The target is a CRASP family complement regulator-acquiring lipoprotein from Borreliella, possibly a single domain of it. Its site is mostly helical, with nonpolar side chains bordered by polar and charged ones. The binder is a 90-residue miniprotein with three helices.

Target sequence: MKESFEKILSTIKSVSETSKQLLLDYQNDKNFIKTDVNKLKFHVNTLRNQILEKTMEMEKLAEIITSIKDY

Starting binder: QSLEELLDKAFIVQGRIQLIVDAKLAELIAKRGSGKVKKKAEALLKEIKEVKKQIKEELKKEGDDEAVEKLIKAIAEDEEKIIKAVEKIQ

The predicted pose of the binder on its target:
């Protein structure tokens, strides 16, 4: 993997971790209306689950391709 | 172009989809939040814009590989679905 790609993937992972913490901070803030927080949390979790499914599909394909390459 | 390089590009393009969700979350929190939470959201938005620019520049350097183009097209269909879903979040 190119060094520039490794840096970009590391940044994407860091952004994802920061985004998760940001949602927790927002949820814990007493100044926000709980109904609006719950709606945002629901939509974000739904989209994260859809993205997780696609990521797992790509990881499975990568495993298949790696196993073919070994032969 | 090797299969390993193709997979690396696929993971970069897939990561772009994750950034769309993270950007919408940060945008809404920056708009609705206050104090430290709002400032954290604004900082995250700036970081996301920068890494999206870096991804665009890196993918542009790779040229017209047919396998890369087909992979990017397939992921772009998933990306469009996520963009439309994100636009519905109020």
């Amino acid at each position: 993997m190119k060094e520039s790609f490794e840096k970009i993937l590391s940044t994407i992972k860091s952004v994802s971790e920061t985004s998760k913490q940001l949602l927790l901070d927002y949820q814990n803030d007493k100044n926000f209306i709980k109904t609006d927080v719950n709606k945002l949390k629901f939509h974000v979790n739904t989209l994260r689950n859809q993205i997780l499914e696609k990521t797992m599909e790509m990881e499975k394909l990568a495993e298949i391709i790696t196993s073919i390459k070994d032969y | 172009q090797s299969l390993e390089e193709l997979l690396d590009k696929a993971f970069i393009v897939q990561g772009r989809i994750q950034l769309i969700v993270d950007a919408k979350l940060a945008e809404l929190i920056a708009k609705r939040g206050s104090g430290k939470v709002k400032k954290k959201a604004e900082a995250l938005l700036k970081e996301i814009k920068e890494v999206k620019k870096q991804i665009k520049e890196e993918l542009k350097k790779e040229g017209d590989d047919e396998a890369v183009e087909k992979l990017i097209k397939a992921i772009a269909e998933d990306e469009e679905k996520i963009i439309k879903a994100v636009e519905k979040i109020q």

All structures and binding outcomes here are computed predictions, untested by experiment. Each variant mutates the incumbent, the best binder so far, and is compared with it.

## Positions 37 and 55

What happens with alanine in place of Val37 and valine in place of Ile55? The variant is far inferior by the score, and no reliable complex emerges. Val37 rests against target Asp25 and Tyr26, and Ile55 against target Ile8. Shortening both probably loosens the fit at opposite ends of the site.

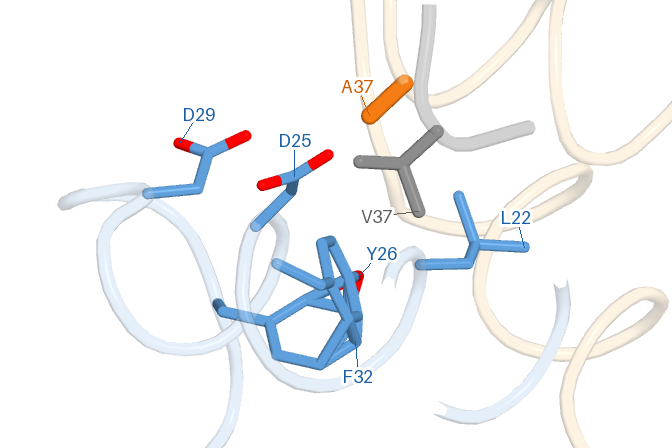
Alanine in place of Val37 near target Asp25 and Tyr26, with the old side chain gray, the new one orange and target residues blue. Each close-up shows one of several predicted models, with close polar atoms joined by dashes; some don't hold up in repeat predictions, and the text doesn't count them.

## Positions 4 and 78

How do glutamine in place of Glu4 and histidine in place of Asp78 fare? The modelled interaction gets stronger, and this variant becomes the incumbent. Both mutations give up salt bridges, to target Lys69 and Lys54 respectively. Gln4 only grazes the target, but His78 lies against target Ile51 and Lys54, so its ring may offer useful extra packing.

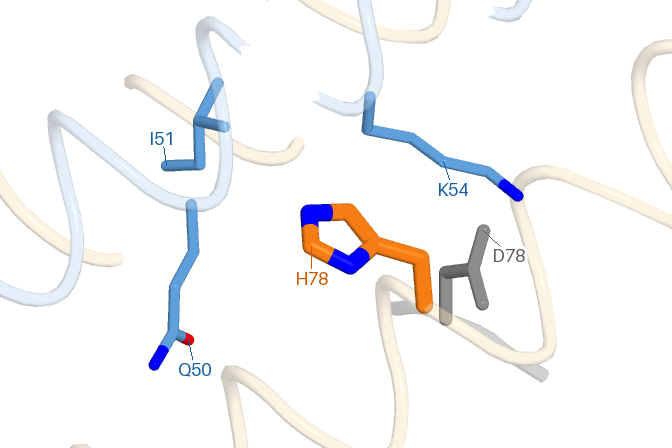
Histidine in place of Asp78, beside target Ile51 and Lys54.

## Position 44

What does tyrosine in place of Leu44 do? It is predicted to destabilize the complex severely, leaving no dependable binding arrangement. Leucine fits against target Val15, Thr18 and Ser19, where a large, rigid ring probably lacks room.

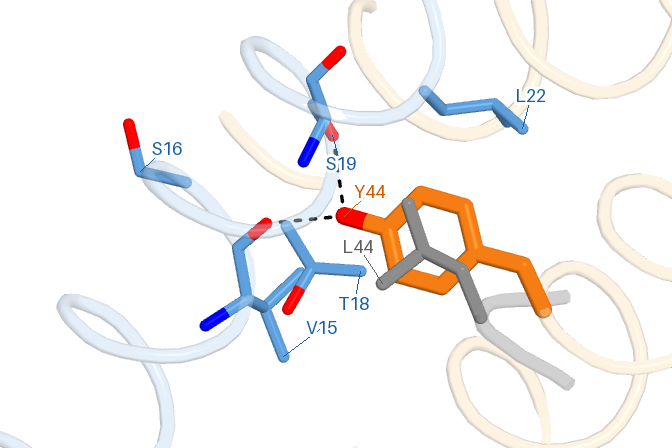
Tyrosine in place of Leu44, near target Val15, Thr18 and Ser19.

## Position 10

What follows from isoleucine in place of Ala10? The variant is superior by the score and takes over as incumbent. Alanine has no persistent target contact, whereas isoleucine reaches target Met58. Covering that nonpolar side chain is the likely benefit.

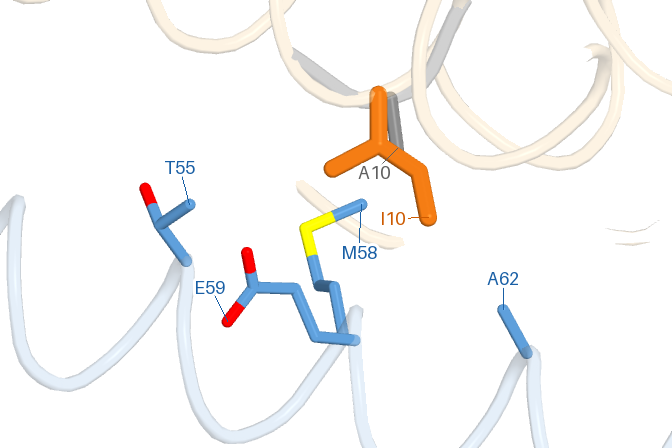
Isoleucine in place of Ala10, beside target Met58.

## Positions 10 and 21

How does the binder respond to threonine in place of Ile10 and alanine in place of Val21? The modelled interaction gets much weaker. The more polar Thr10 loses target Met58 and merely brushes target Ala62. Ala21 still meets target Leu47, but with a smaller side chain. Either reduction in nonpolar surface could be responsible.

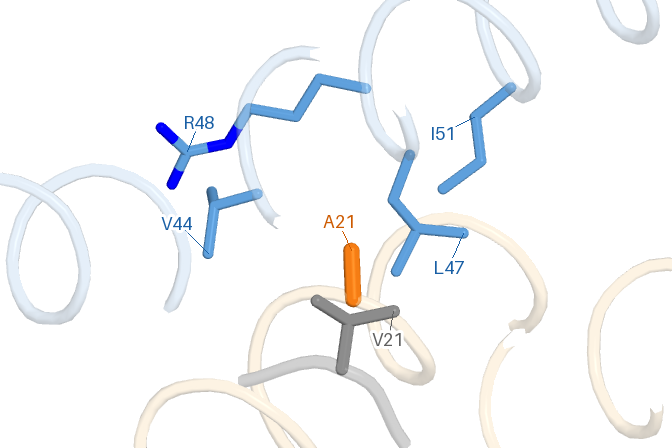
Alanine in place of Val21, near target Leu47 and Ile51.

## Positions 17 and 47

What comes of leucine in place of Ile17 and lysine in place of Glu47? Together they are predicted to destabilize the complex. Position 17 still touches target Ile51, and position 47 target Val15, so these contacts explain little. Binder Gln14 does lose its hydrogen bond to the backbone of target Ile51, which may contribute.

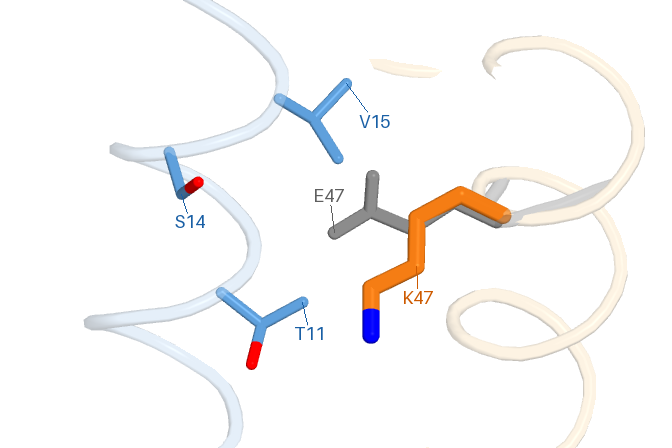
Lysine in place of Glu47, beside target Val15.

## Positions 17 and 44

What about valine in place of Ile17 and lysine in place of Leu44? By the score, this variant is inferior. Val17 keeps target Ile51. Lys44 hydrogen-bonds to target Thr18 but lets go of target Val15 and Ser19, while binder Asp22 loses its hydrogen bond to that serine. The new polar contact may be a poor exchange for leucine's packing.

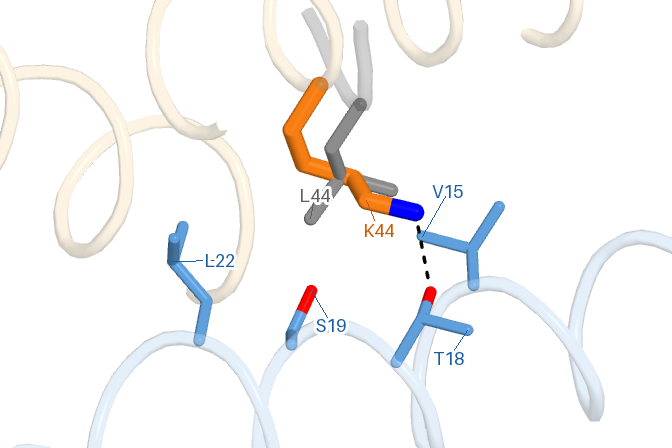
Lysine in place of Leu44, near target Val15, Thr18 and Ser19.

## Positions 25 and 29

What is the effect of glutamine in place of Leu25 and tryptophan in place of Ile29? The variant is far inferior by the score, with no credible docked structure. Leu25 sits among target Leu23, Leu40 and Val44, while Ile29 meets target Leu22 and Tyr26. Burying a polar amide could be costly, as could crowding in tryptophan.

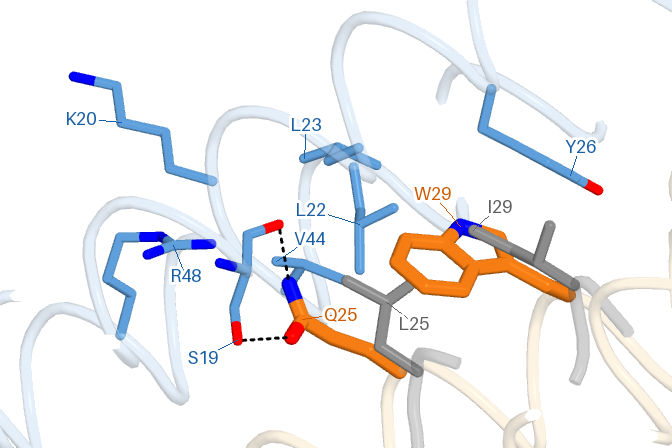
Glutamine in place of Leu25 and tryptophan in place of Ile29, near target Leu22, Leu23, Tyr26 and Val44.

## Positions 37 and 58

Where do alanine in place of Val37 and aspartate in place of Glu58 lead? The modelled interaction gets weaker. Ala37 retains target Asp25 but loses Tyr26 and Asp29. Asp58 keeps target Ser4 and Ile8, yet gives up packing against Phe5 and a salt bridge to Lys2. Both side chains appear to lack reach.

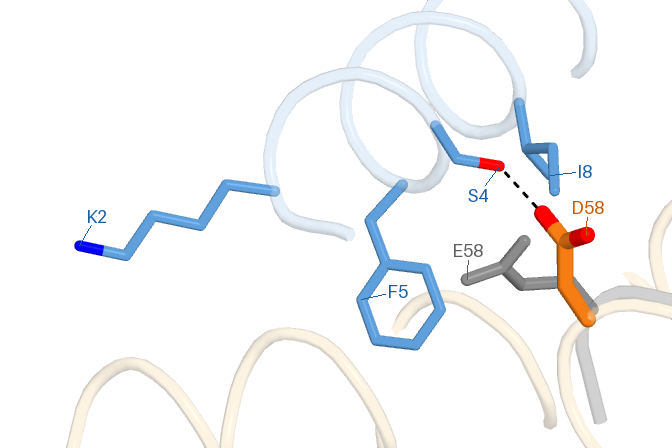
Aspartate in place of Glu58, near target Lys2, Ser4, Phe5 and Ile8.

## Position 78

What happens with aspartate in place of His78? This reversion is predicted to destabilize the complex. The salt bridge to target Lys54 returns, but contact with target Ile51 disappears, as do hydrogen bonds from binder Gln14 to target Ile51 and Thr55. With this position isolated, histidine's packing seems worth more than the charge pair.

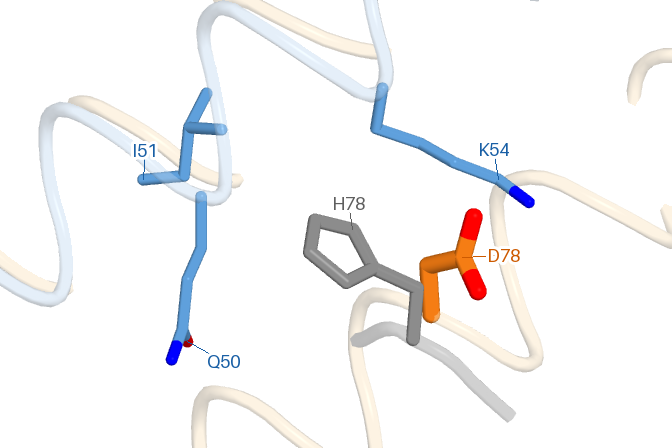
Aspartate in place of His78, beside target Ile51 and Lys54.

## Positions 12 and 40

How do leucine in place of Ile12 and leucine in place of Lys40 perform? The modelled interaction gets far weaker. Leu12 keeps target Phe5, Ile8 and Leu9, although its branching differs. Binder Leu40 cannot reproduce lysine's salt bridge to target Asp25 and hardly reaches the surface. That loss is the more visible suspect, but binder Gln14 also loses hydrogen bonds, and neither mutation is tested alone.

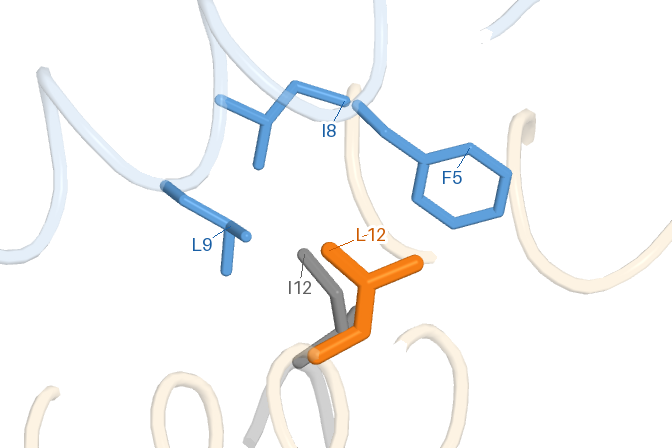
Leucine in place of Ile12, against target Phe5, Ile8 and Leu9.

## Positions 1 and 71

What results from glutamate in place of Gln1 and phenylalanine in place of Leu71? The pair is inferior by the score. Position 1 has no lasting target contact either way, and position 71 trades a glancing touch of target Met58 for one of Ile65. These contacts leave the result largely unexplained, though binder Gln14 again loses its bond to the target backbone.

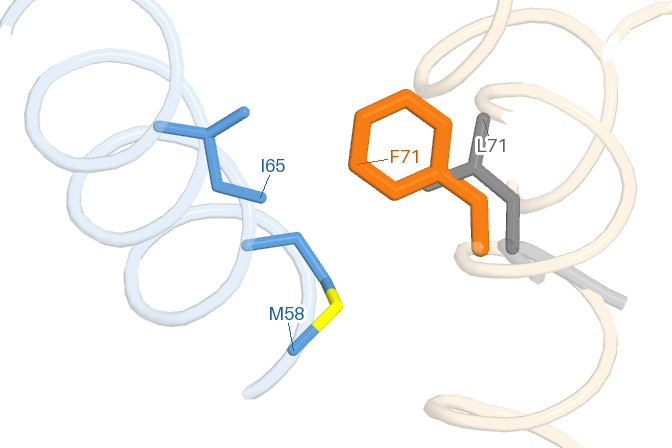
Phenylalanine in place of Leu71, near target Met58 and Ile65.

## Positions 25 and 41

What do serine in place of Leu25 and leucine in place of Ala41 bring? They are predicted to destabilize the complex greatly, and the binder finds no convincing placement. Serine probably leaves a gap beside target Leu23, Leu40 and Val44. Leucine may also crowd target Leu22, which small Ala41 already touches.

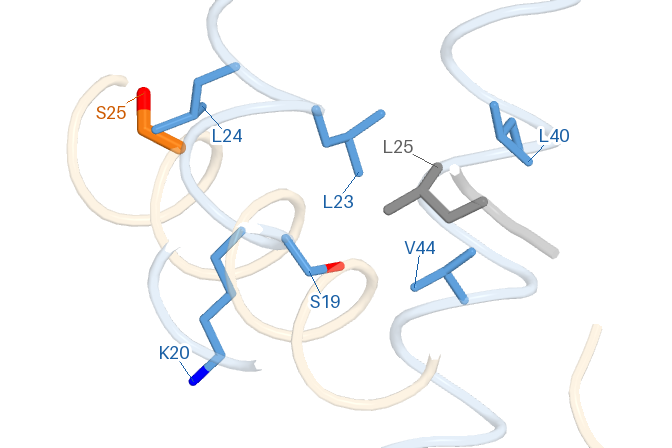
Serine in place of Leu25, laid onto the earlier design's pose near target Leu23, Leu40 and Val44.

## Positions 11 and 37

How does the complex take tyrosine in place of Phe11 and leucine in place of Val37? The pair is predicted to stabilize it, making this variant the incumbent. Tyr11 preserves the ring's packing against target Leu9, Thr55 and Glu59 and adds a hydrogen bond to Glu59. Leu37 keeps target Asp25 and Tyr26 and exchanges Asp29 for nonpolar Phe32. Binder Arg32 also gains a hydrogen bond to target Tyr26. Either mutation, or both, may supply the benefit.

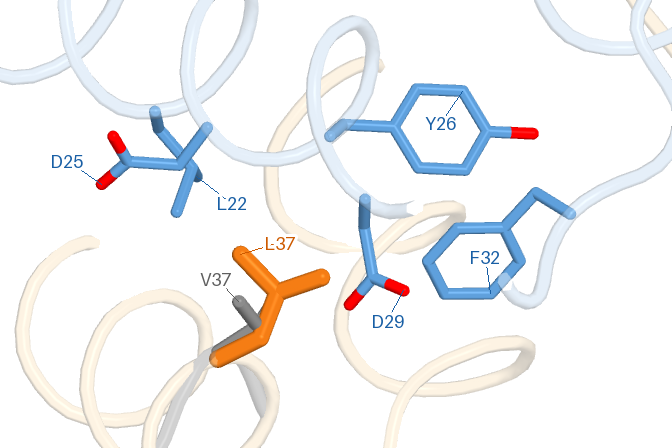
Leucine in place of Val37, near target Asp25, Tyr26 and Phe32.

## Positions 10 and 17

What about valine in place of Ile10 and valine in place of Ile17? The modelled interaction is essentially unchanged, so the incumbent stays. The valines still meet target Met58 and Ile51 respectively, suggesting that these slightly smaller nonpolar groups suffice. This also points to Lys44 as the likelier problem in the earlier Val17 variant.

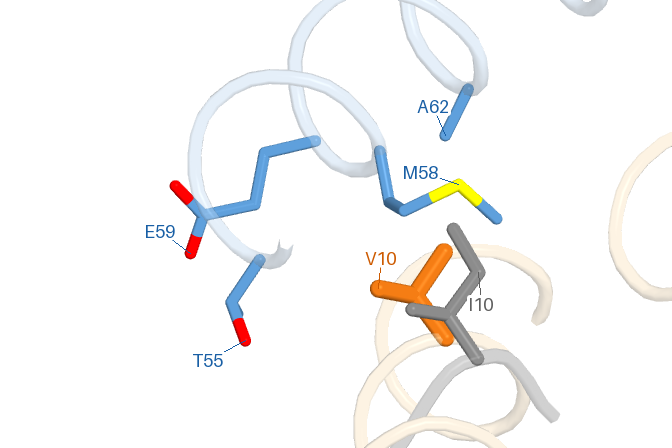
Valine in place of Ile10, beside target Met58.

## Positions 7 and 19

What follows from phenylalanine in place of Leu7 and threonine in place of Leu19? By the score, the variant is far inferior, and its position on the target is uncertain. Leu7 lies against target Glu59, where a ring may fit poorly. Leu19 covers target Val15, which the smaller, more polar threonine probably does less well.

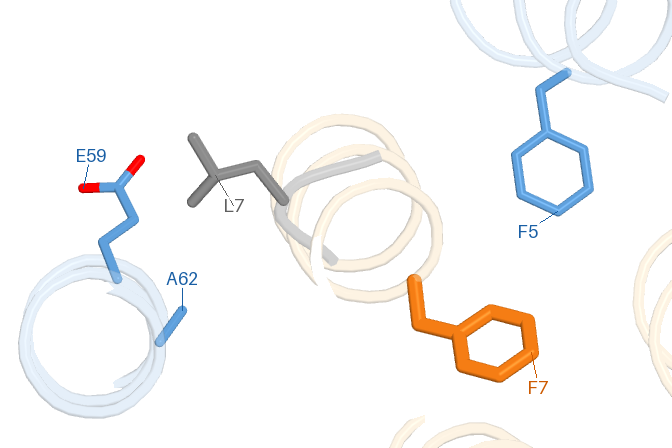
Phenylalanine in place of Leu7, laid onto the earlier design's pose near target Phe5, Glu59 and Ala62.

## The resulting binder

The best design carries Gln4, Ile10, Tyr11, Leu37 and His78. It is far superior to the start by the score, and its interface is predicted with confidence.

Final binder: QSLQELLDKIYIVQGRIQLIVDAKLAELIAKRGSGKLKKKAEALLKEIKEVKKQIKEELKKEGDDEAVEKLIKAIAEHEEKIIKAVEKIQ

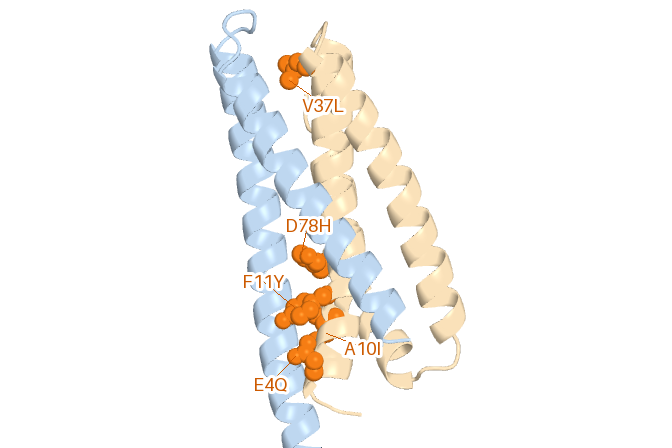
The whole final complex, with the target pale blue, the binder pale orange and side chains that differ from the start as orange spheres.

## What the target wants

The predictions favor closely fitted nonpolar side chains along the binder's first two helices. Binder Ile12 and Ile55 cover the patch around target Ile8, and Leu19 and Leu44 cover target Val15. Binder Leu25, Ile29, Ala41 and Leu37 fit the region around target Leu22, Leu23 and Tyr26. Isoleucine or valine serves at binder positions 10 and 17, facing target Met58 and Ile51, and histidine is preferred to aspartate at 78.

The favored models also keep well-placed polar links: binder Tyr11 to target Glu59, Gln14 to target Ile51 and Thr55, Asp22 to target Ser19, Lys40 to target Asp25, and Glu58 to target Ser4.

The predictions argue most directly against tyrosine at binder position 44. Less certainly, because the evidence comes from paired mutations, they argue against polar residues at 10, 19, 25 and 44, shorter side chains at 21, 37, 55 and 58, extra bulk at 7, 29 and 41, and removing the charge at 40.